Engineer: An arginine juts from a loop at this site on an archaeal PadR-like transcriptional regulator, facing an 88-residue minibinder.

The target is: MYDLTGFQRDLLYVVAGLDDPHGLAIKDELEDYYEKEIHHGRLYPNLDTLVEKGLIEKSQRDRRTNEYSTTRRGTREIEARTEWEAGDIDHDG

The starting binder is: SERAAILRIADAIGLAEEDKEEFYDDFYWLFKEQLNGLVKYMKEILKKRTSDAEEKAKKILAVIDRLMDAGELTIEKMADEFIDVIRQ

Predicted structure:
């Protein structure tokens, strides 16, 4: 988790929050959060990095489209990070 | 090469030199990952340059479908046909 860039972490959260998204759905969701354009040539290599790290998996939806989902490990990493962040936010309140 | 073919499409569109590397990266990854997204991407670019972008996007989709059904969908073959559509 801490070996990810902020962009890669945001991508992981978006994939986990959507139901088996394809790349355009991930892009649209993240652009809504960033309020700026995210280029395809930035998006897909970073998704492939998350696949290589075993945090998401890529599968072929049809001949034209790949889709993504979080792995069991990716879900556990998100839960651990989210709990750590919630504790950090709550201290000295 | 695949790079040369994509850059020929950029030239046919009339993209400025500073926009070509981004176009190459976007086109290449959309071709690999999501062909319907490639058609949408091409339509959005063409809208900035011509009033018939919707018609041309439909022709681009038809090219992709025909080459795919024939088992001939490569960037090089697609580029030749895309350029013909753009020049209409």
């Amino acid at each position: 988790m801490y070996d990810l860039t902020g962009f890669q972490r945001d991508l992981l959260y978006v994939v986990a929050g959507l139901d088996d998204p394809h790349g355009l759905a991930i892009k649209d969701e993240l652009e809504d959060y960033y309020e700026k354009e995210i280029h395809h040539g930035r998006l897909y290599p970073n998704l492939d990095t998350l696949v290589e790290k075993g945090l998401i998996e890529k599968s072929q939806r049809d001949r034209r489209t790949n889709e993504y989902s979080t792995t069991r490990r990716g879900t556990r990493e998100i839960e651990a990070r989210t709990e750590w962040e919630a504790g950090d936010i709550d201290h000295d309140g | 090469s695949e790079r040369a073919a994509i850059l020929r499409i950029a030239d046919a569109i009339g993209l400025a030199e500073e926009d070509k590397e981004e176009f190459y990266d976007d086109f290449y990854w959309l071709f690999k990952e999501q062909l319907n997204g490639l058609v949408k991407y091409m339509k959005e670019i063409l809208k900035k340059r011509t009033s018939d972008a919707e018609e041309k996007a439909k022709k681009i989709l038809a090219v992709i479908d025909r080459l795919m059904d024939a088992g001939e969908l490569t960037i090089e073959k697609m580029a030749d046909e895309f350029i013909d559509v753009i020049r209409q």

Analyst: Every structure and binding effect here is computed, not measured. Mutations always refer to the binder.

Engineer: What about Leu35Ser+Met68Phe? Leu35 lies against target Arg64, sharing a backbone hydrogen bond, and Met68 against Arg63 and Arg64.

Analyst: It ranks lower than the start, with no reliable pose. Packing along the arginines may suffer, through either mutation.

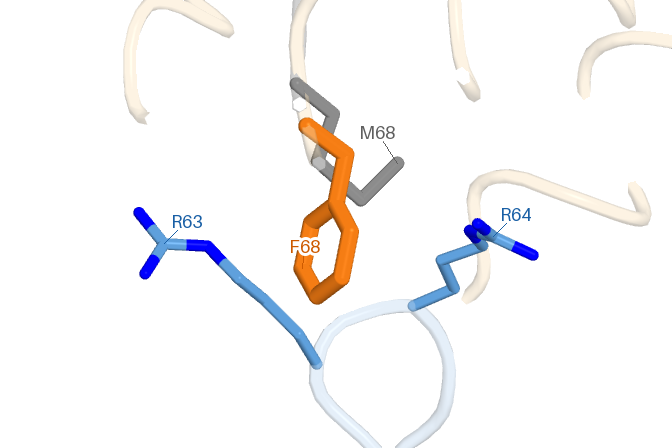
Met68Phe beside target Arg63 and Arg64, with the old side chain gray, the new orange and target residues blue. The close-ups each come from a single predicted structure, whose polar contacts are dashed; the text counts only contacts that most of the models share.

Engineer: And Asp25Glu+Leu30His, in helix 2? Asp25 grazes target Gly41, and Leu30 rests on His40.

Analyst: A predicted loss. The placement is uncertain; perhaps polar histidine replaces leucine's packing poorly.

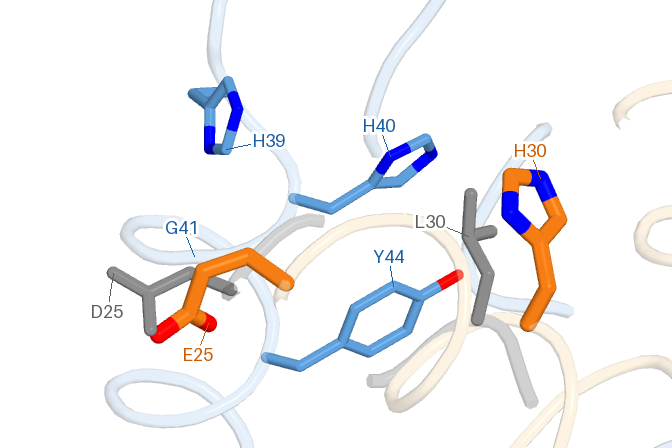
Asp25Glu+Leu30His near target His40, Gly41 and Tyr44.

Engineer: Glu22Ala+Leu30Tyr changes that leucine too, along with Glu22, which hydrogen-bonds to target His39.

Analyst: It is computed to be unfavorable, without a dependable pose. Lost His39 contact or tyrosine's bulk could be responsible.

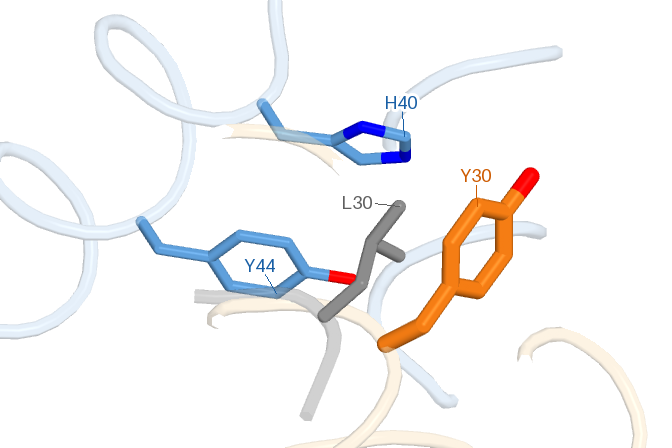
Leu30Tyr beside target His40 and Tyr44.

Engineer: What of Glu22Gln+Asp25Leu, replacing the acids by target His39 and Gly41?

Analyst: It ranks far higher and becomes the running best. Gln22 touches His39 without the hydrogen bond, and Leu25 only skims Gly41. Binder Gln34 trades a bond to target His22 for one to Asn66's backbone. Shedding negative charge may help, but the contacts don't explain so large a change.

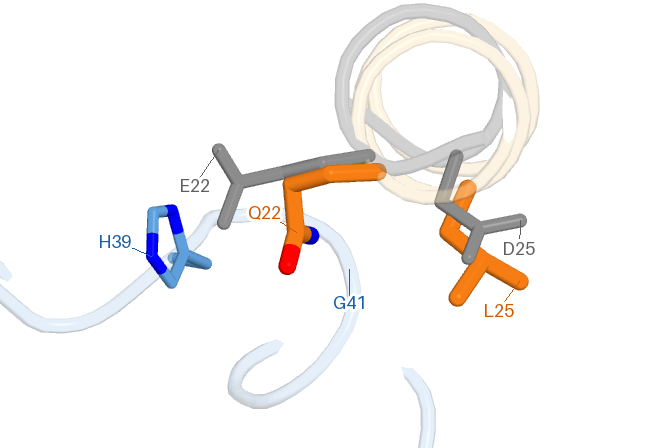
Glu22Gln+Asp25Leu beside target His39 and Gly41.

Engineer: From there, Leu30Lys+Leu35Ile? Leu30 now meets target His40 and Tyr44, while Leu35, in helix 3, meets Arg64.

Analyst: A large predicted loss, with no trustworthy pose. Burying a charge against those rings may be costly, and isoleucine's branching could disturb the backbone bond.

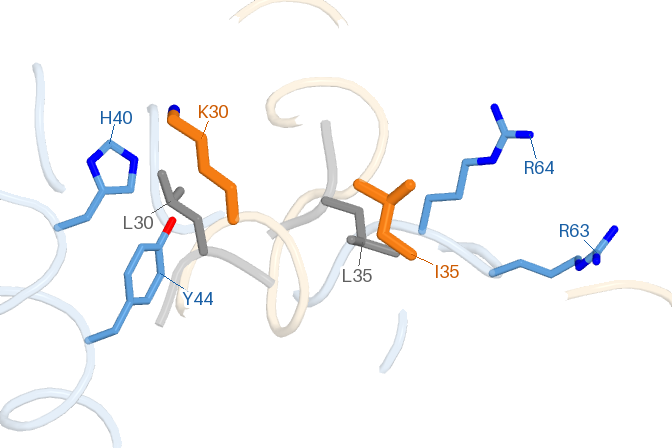
Leu30Lys+Leu35Ile near target His40, Tyr44 and Arg64.

Engineer: And Leu30Met alone, against the same two rings?

Analyst: Inferior by the score. Methionine keeps target His40 but loses Tyr44, suggesting that leucine's shape matters beyond being hydrophobic.

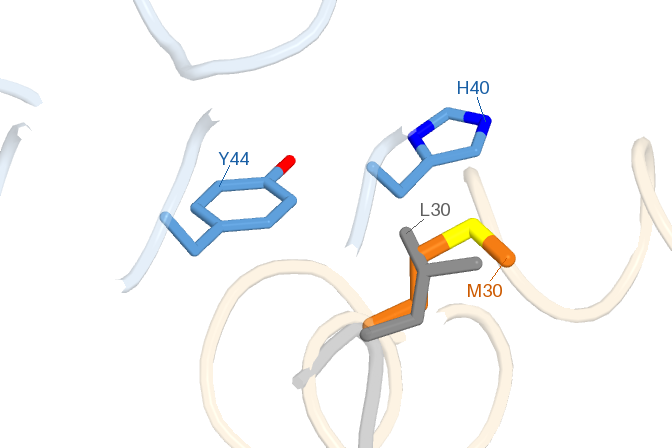
Leu30Met beside target His40 and Tyr44.

Engineer: How does Gln34Asp fare? This loop glutamine touches target Leu24, Tyr44 and Thr65, and bonds to Asn66's backbone.

Analyst: A large predicted gain, and it is carried forward. Asp34 touches only Thr65, with a hydrogen bond. Binder Glu33 regains a backbone-to-backbone bond with target Asn66, and binder Asn36 swaps its backbone bond to Arg64 for side-chain bonding and packing. The shorter residue probably seats its neighbors better.

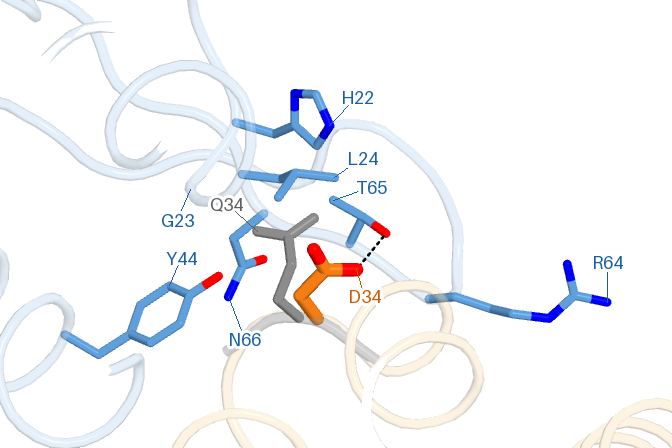
Gln34Asp among target Leu24, Tyr44, Thr65 and Asn66.

Engineer: What about Trp29Gly+Asp34Pro? Trp29, in helix 2, covers target Gly41, Tyr44, Pro45 and Asp48; Asp34 holds Thr65.

Analyst: It ranks far lower, and its pose is unresolved. Glycine removes a broad packing surface and proline cannot reproduce aspartate's hydrogen bond, so both are suspect.

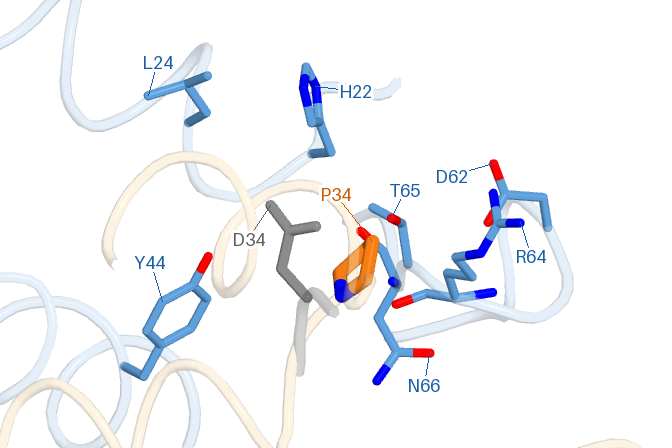
Asp34Pro, laid onto the earlier design's pose, near target Arg64, Thr65 and Asn66.

Engineer: And Gln22Lys+Glu33Ile? Gln22 touches target His39. Glu33, in helix 2, salt-bridges target Lys58, bonds to Asn66 and lies against Tyr44, close to Asp48.

Analyst: It is predicted to destabilize the complex greatly. No clear pose emerges, but losing the salt bridge may outweigh any relief from Asp48's like charge. The new lysine could also contribute.

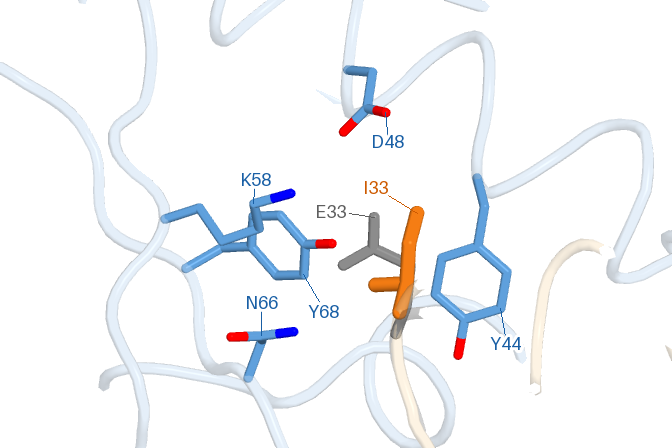
Glu33Ile among target Tyr44, Asp48, Lys58 and Asn66.

Engineer: Lys40Leu replaces a helix 3 residue that just brushes target Leu24.

Analyst: It ranks about the same, so the running best stands. Leucine makes equally marginal contact.

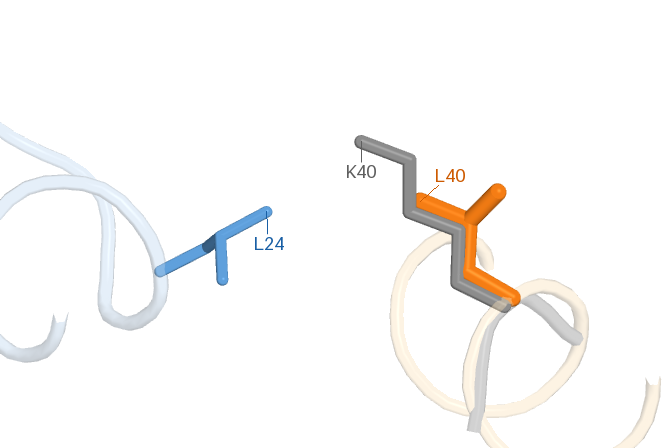
Lys40Leu near target Leu24.

Engineer: And Lys40Leu+Leu61Ser? Leu61, in helix 4, leans on target Arg64.

Analyst: Superior by the score, and both mutations are kept. Ser61 hydrogen-bonds to Arg64 through side chain and backbone, while Leu40 has no steady contact. Since Lys40Leu alone is neutral, serine likely supplies the gain by giving the arginine oxygen partners.

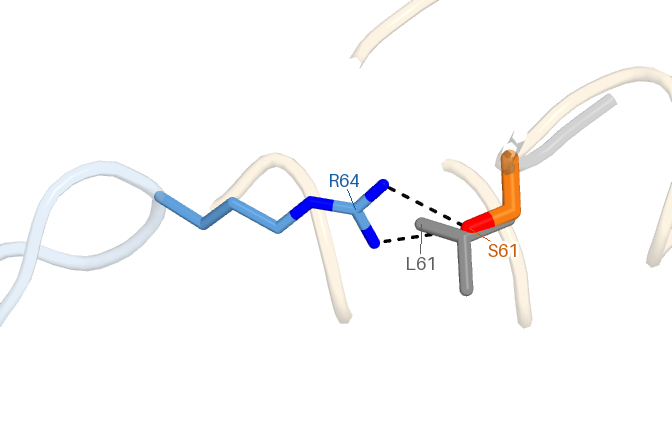
Leu61Ser beside target Arg64.

Engineer: What of Asp26Met+Asp34Asn? Asp26, in helix 2, bonds to the backbone of target His40 and Gly41, and Asp34 to Thr65.

Analyst: This candidate is computed to be strongly unfavorable and has no convincing placement. Methionine probably forfeits those backbone bonds, though losing Asp34's charge may matter too.

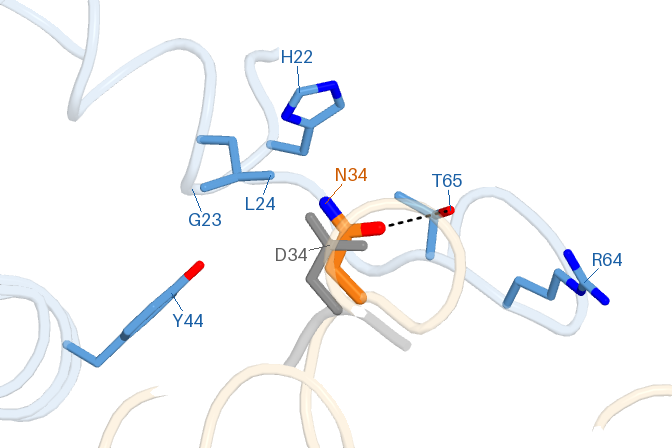
Asp34Asn near target Tyr44, Arg64 and Thr65.

Engineer: Asn36Trp+Asp65Tyr changes two partners of target Arg64: a hydrogen bond from helix 3 and a salt bridge from helix 4.

Analyst: It ranks far lower. Both rings touch Arg64 and the tyrosine bonds to it, but the salt bridge and the bonds from binder positions 36 and 61 disappear. Bulk seems to disrupt this polar network.

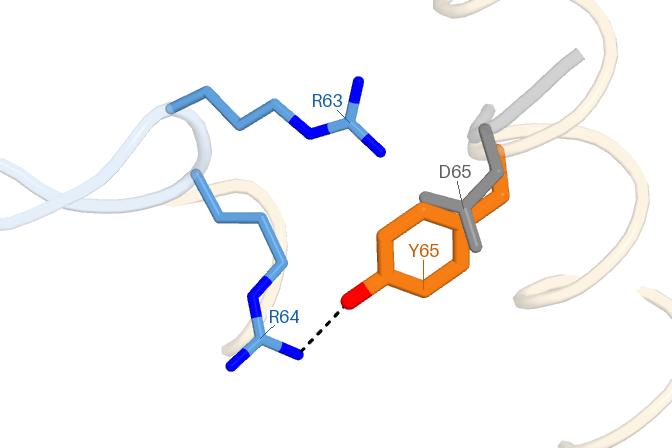
Asp65Tyr beside target Arg63 and Arg64.

Engineer: And Asn36Gln+Val39Trp? Unlike Asn36, Val39 in the same helix hardly reaches target Arg64.

Analyst: Essentially no predicted change, and neither is kept. Glutamine preserves the bond and packing with Arg64, while tryptophan stays peripheral.

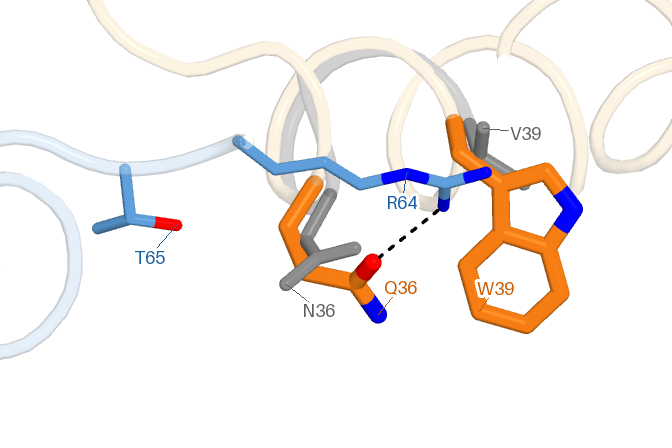
Asn36Gln+Val39Trp near target Arg64 and Thr65.

Engineer: How about Leu30Phe+Asp34Lys, changing the leucine on target His40 and Tyr44 and the aspartate on Thr65?

Analyst: Far inferior by the score, with no reliable arrangement. Phenylalanine may crowd the rings, and lysine brings positive charge toward the target's arginine loop.

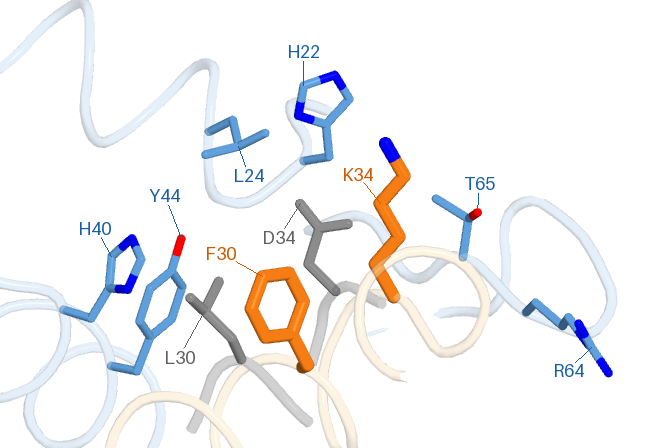
Leu30Phe+Asp34Lys near target His40, Tyr44, Arg64 and Thr65.

Engineer: And Glu33Asp+Leu35Trp? Glu33 now bonds to target Tyr68 as well as Asn66 and Lys58; Leu35 still lies along Arg64.

Analyst: A predicted loss. Asp33 retains the salt bridge but loses the Tyr68 bond and its packing against Lys58, while Trp35 adds contact with target Arg63. Shorter reach is a plausible cause, though the pair doesn't isolate it.

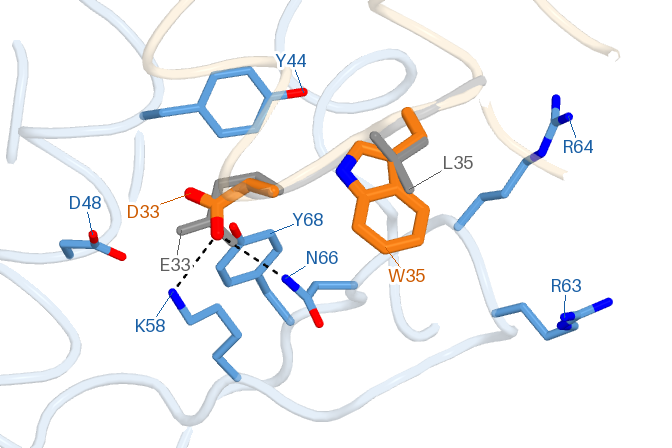
Glu33Asp+Leu35Trp near target Lys58, Arg63, Arg64 and Tyr68.

Engineer: What about Asp26Asn+Leu35Lys, at the residues bonding to the target's backbone at His40, Gly41 and Arg64?

Analyst: It ranks about level, leaving the running best in place. Both replacements keep those contacts, although binder Tyr41 loses touch with target His40. Position 26 apparently needs hydrogen bonding more than charge.

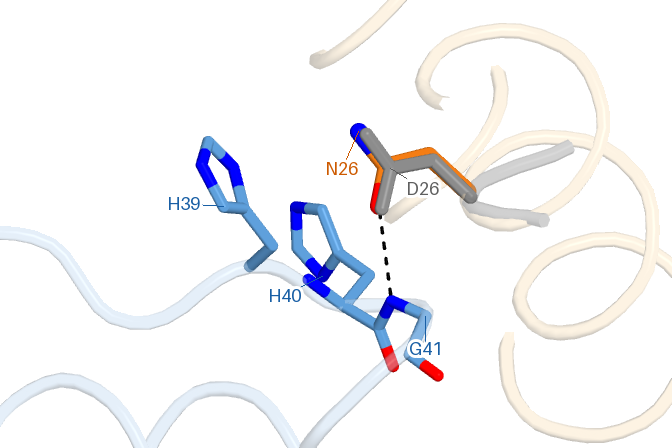
Asp26Asn beside target His39, His40 and Gly41.

Engineer: Which candidate ranks highest overall?

Analyst: The one carrying Glu22Gln+Asp25Leu+Gln34Asp+Lys40Leu+Leu61Ser. It ranks far above the start, with a confidently predicted interface.

Its sequence is: SERAAILRIADAIGLAEEDKEQFYLDFYWLFKEDLNGLVLYMKEILKKRTSDAEEKAKKISAVIDRLMDAGELTIEKMADEFIDVIRQ

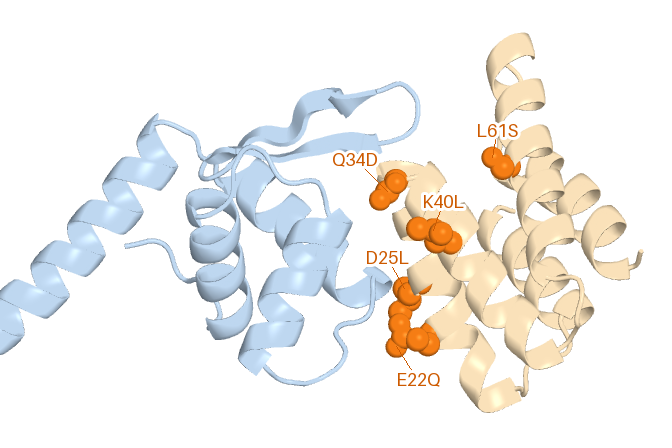
The final complex, target pale blue and binder pale orange, with side chains that differ from the start as orange spheres.

Engineer: So what does this target want from a binder?

Analyst: The predictions favor compact polar partners around its arginine loop. Binder Asp34 bonds to Thr65; an amide at 36, Ser61 and Asp65 surround Arg64; and Met68 and Asp69 meet Arg63. Position 35 adds a backbone bond and packing, which leucine or lysine can supply.

Along binder helix 2, they favor Gln22 together with Leu25, aspartate or asparagine at 26 for the target's backbone, Trp29 over Tyr44 and Pro45, Leu30 against His40 and Tyr44, and Glu33 reaching Lys58 and Tyr68. Binder positions 39 and 40 appear tolerant.

They disfavor replacing Leu30, even with methionine. On the weaker evidence of paired mutations, they also argue against stripping Trp29, changing Glu33 or Asp34, making position 26 nonpolar, and swapping the polar partners of target Arg64 for aromatic rings.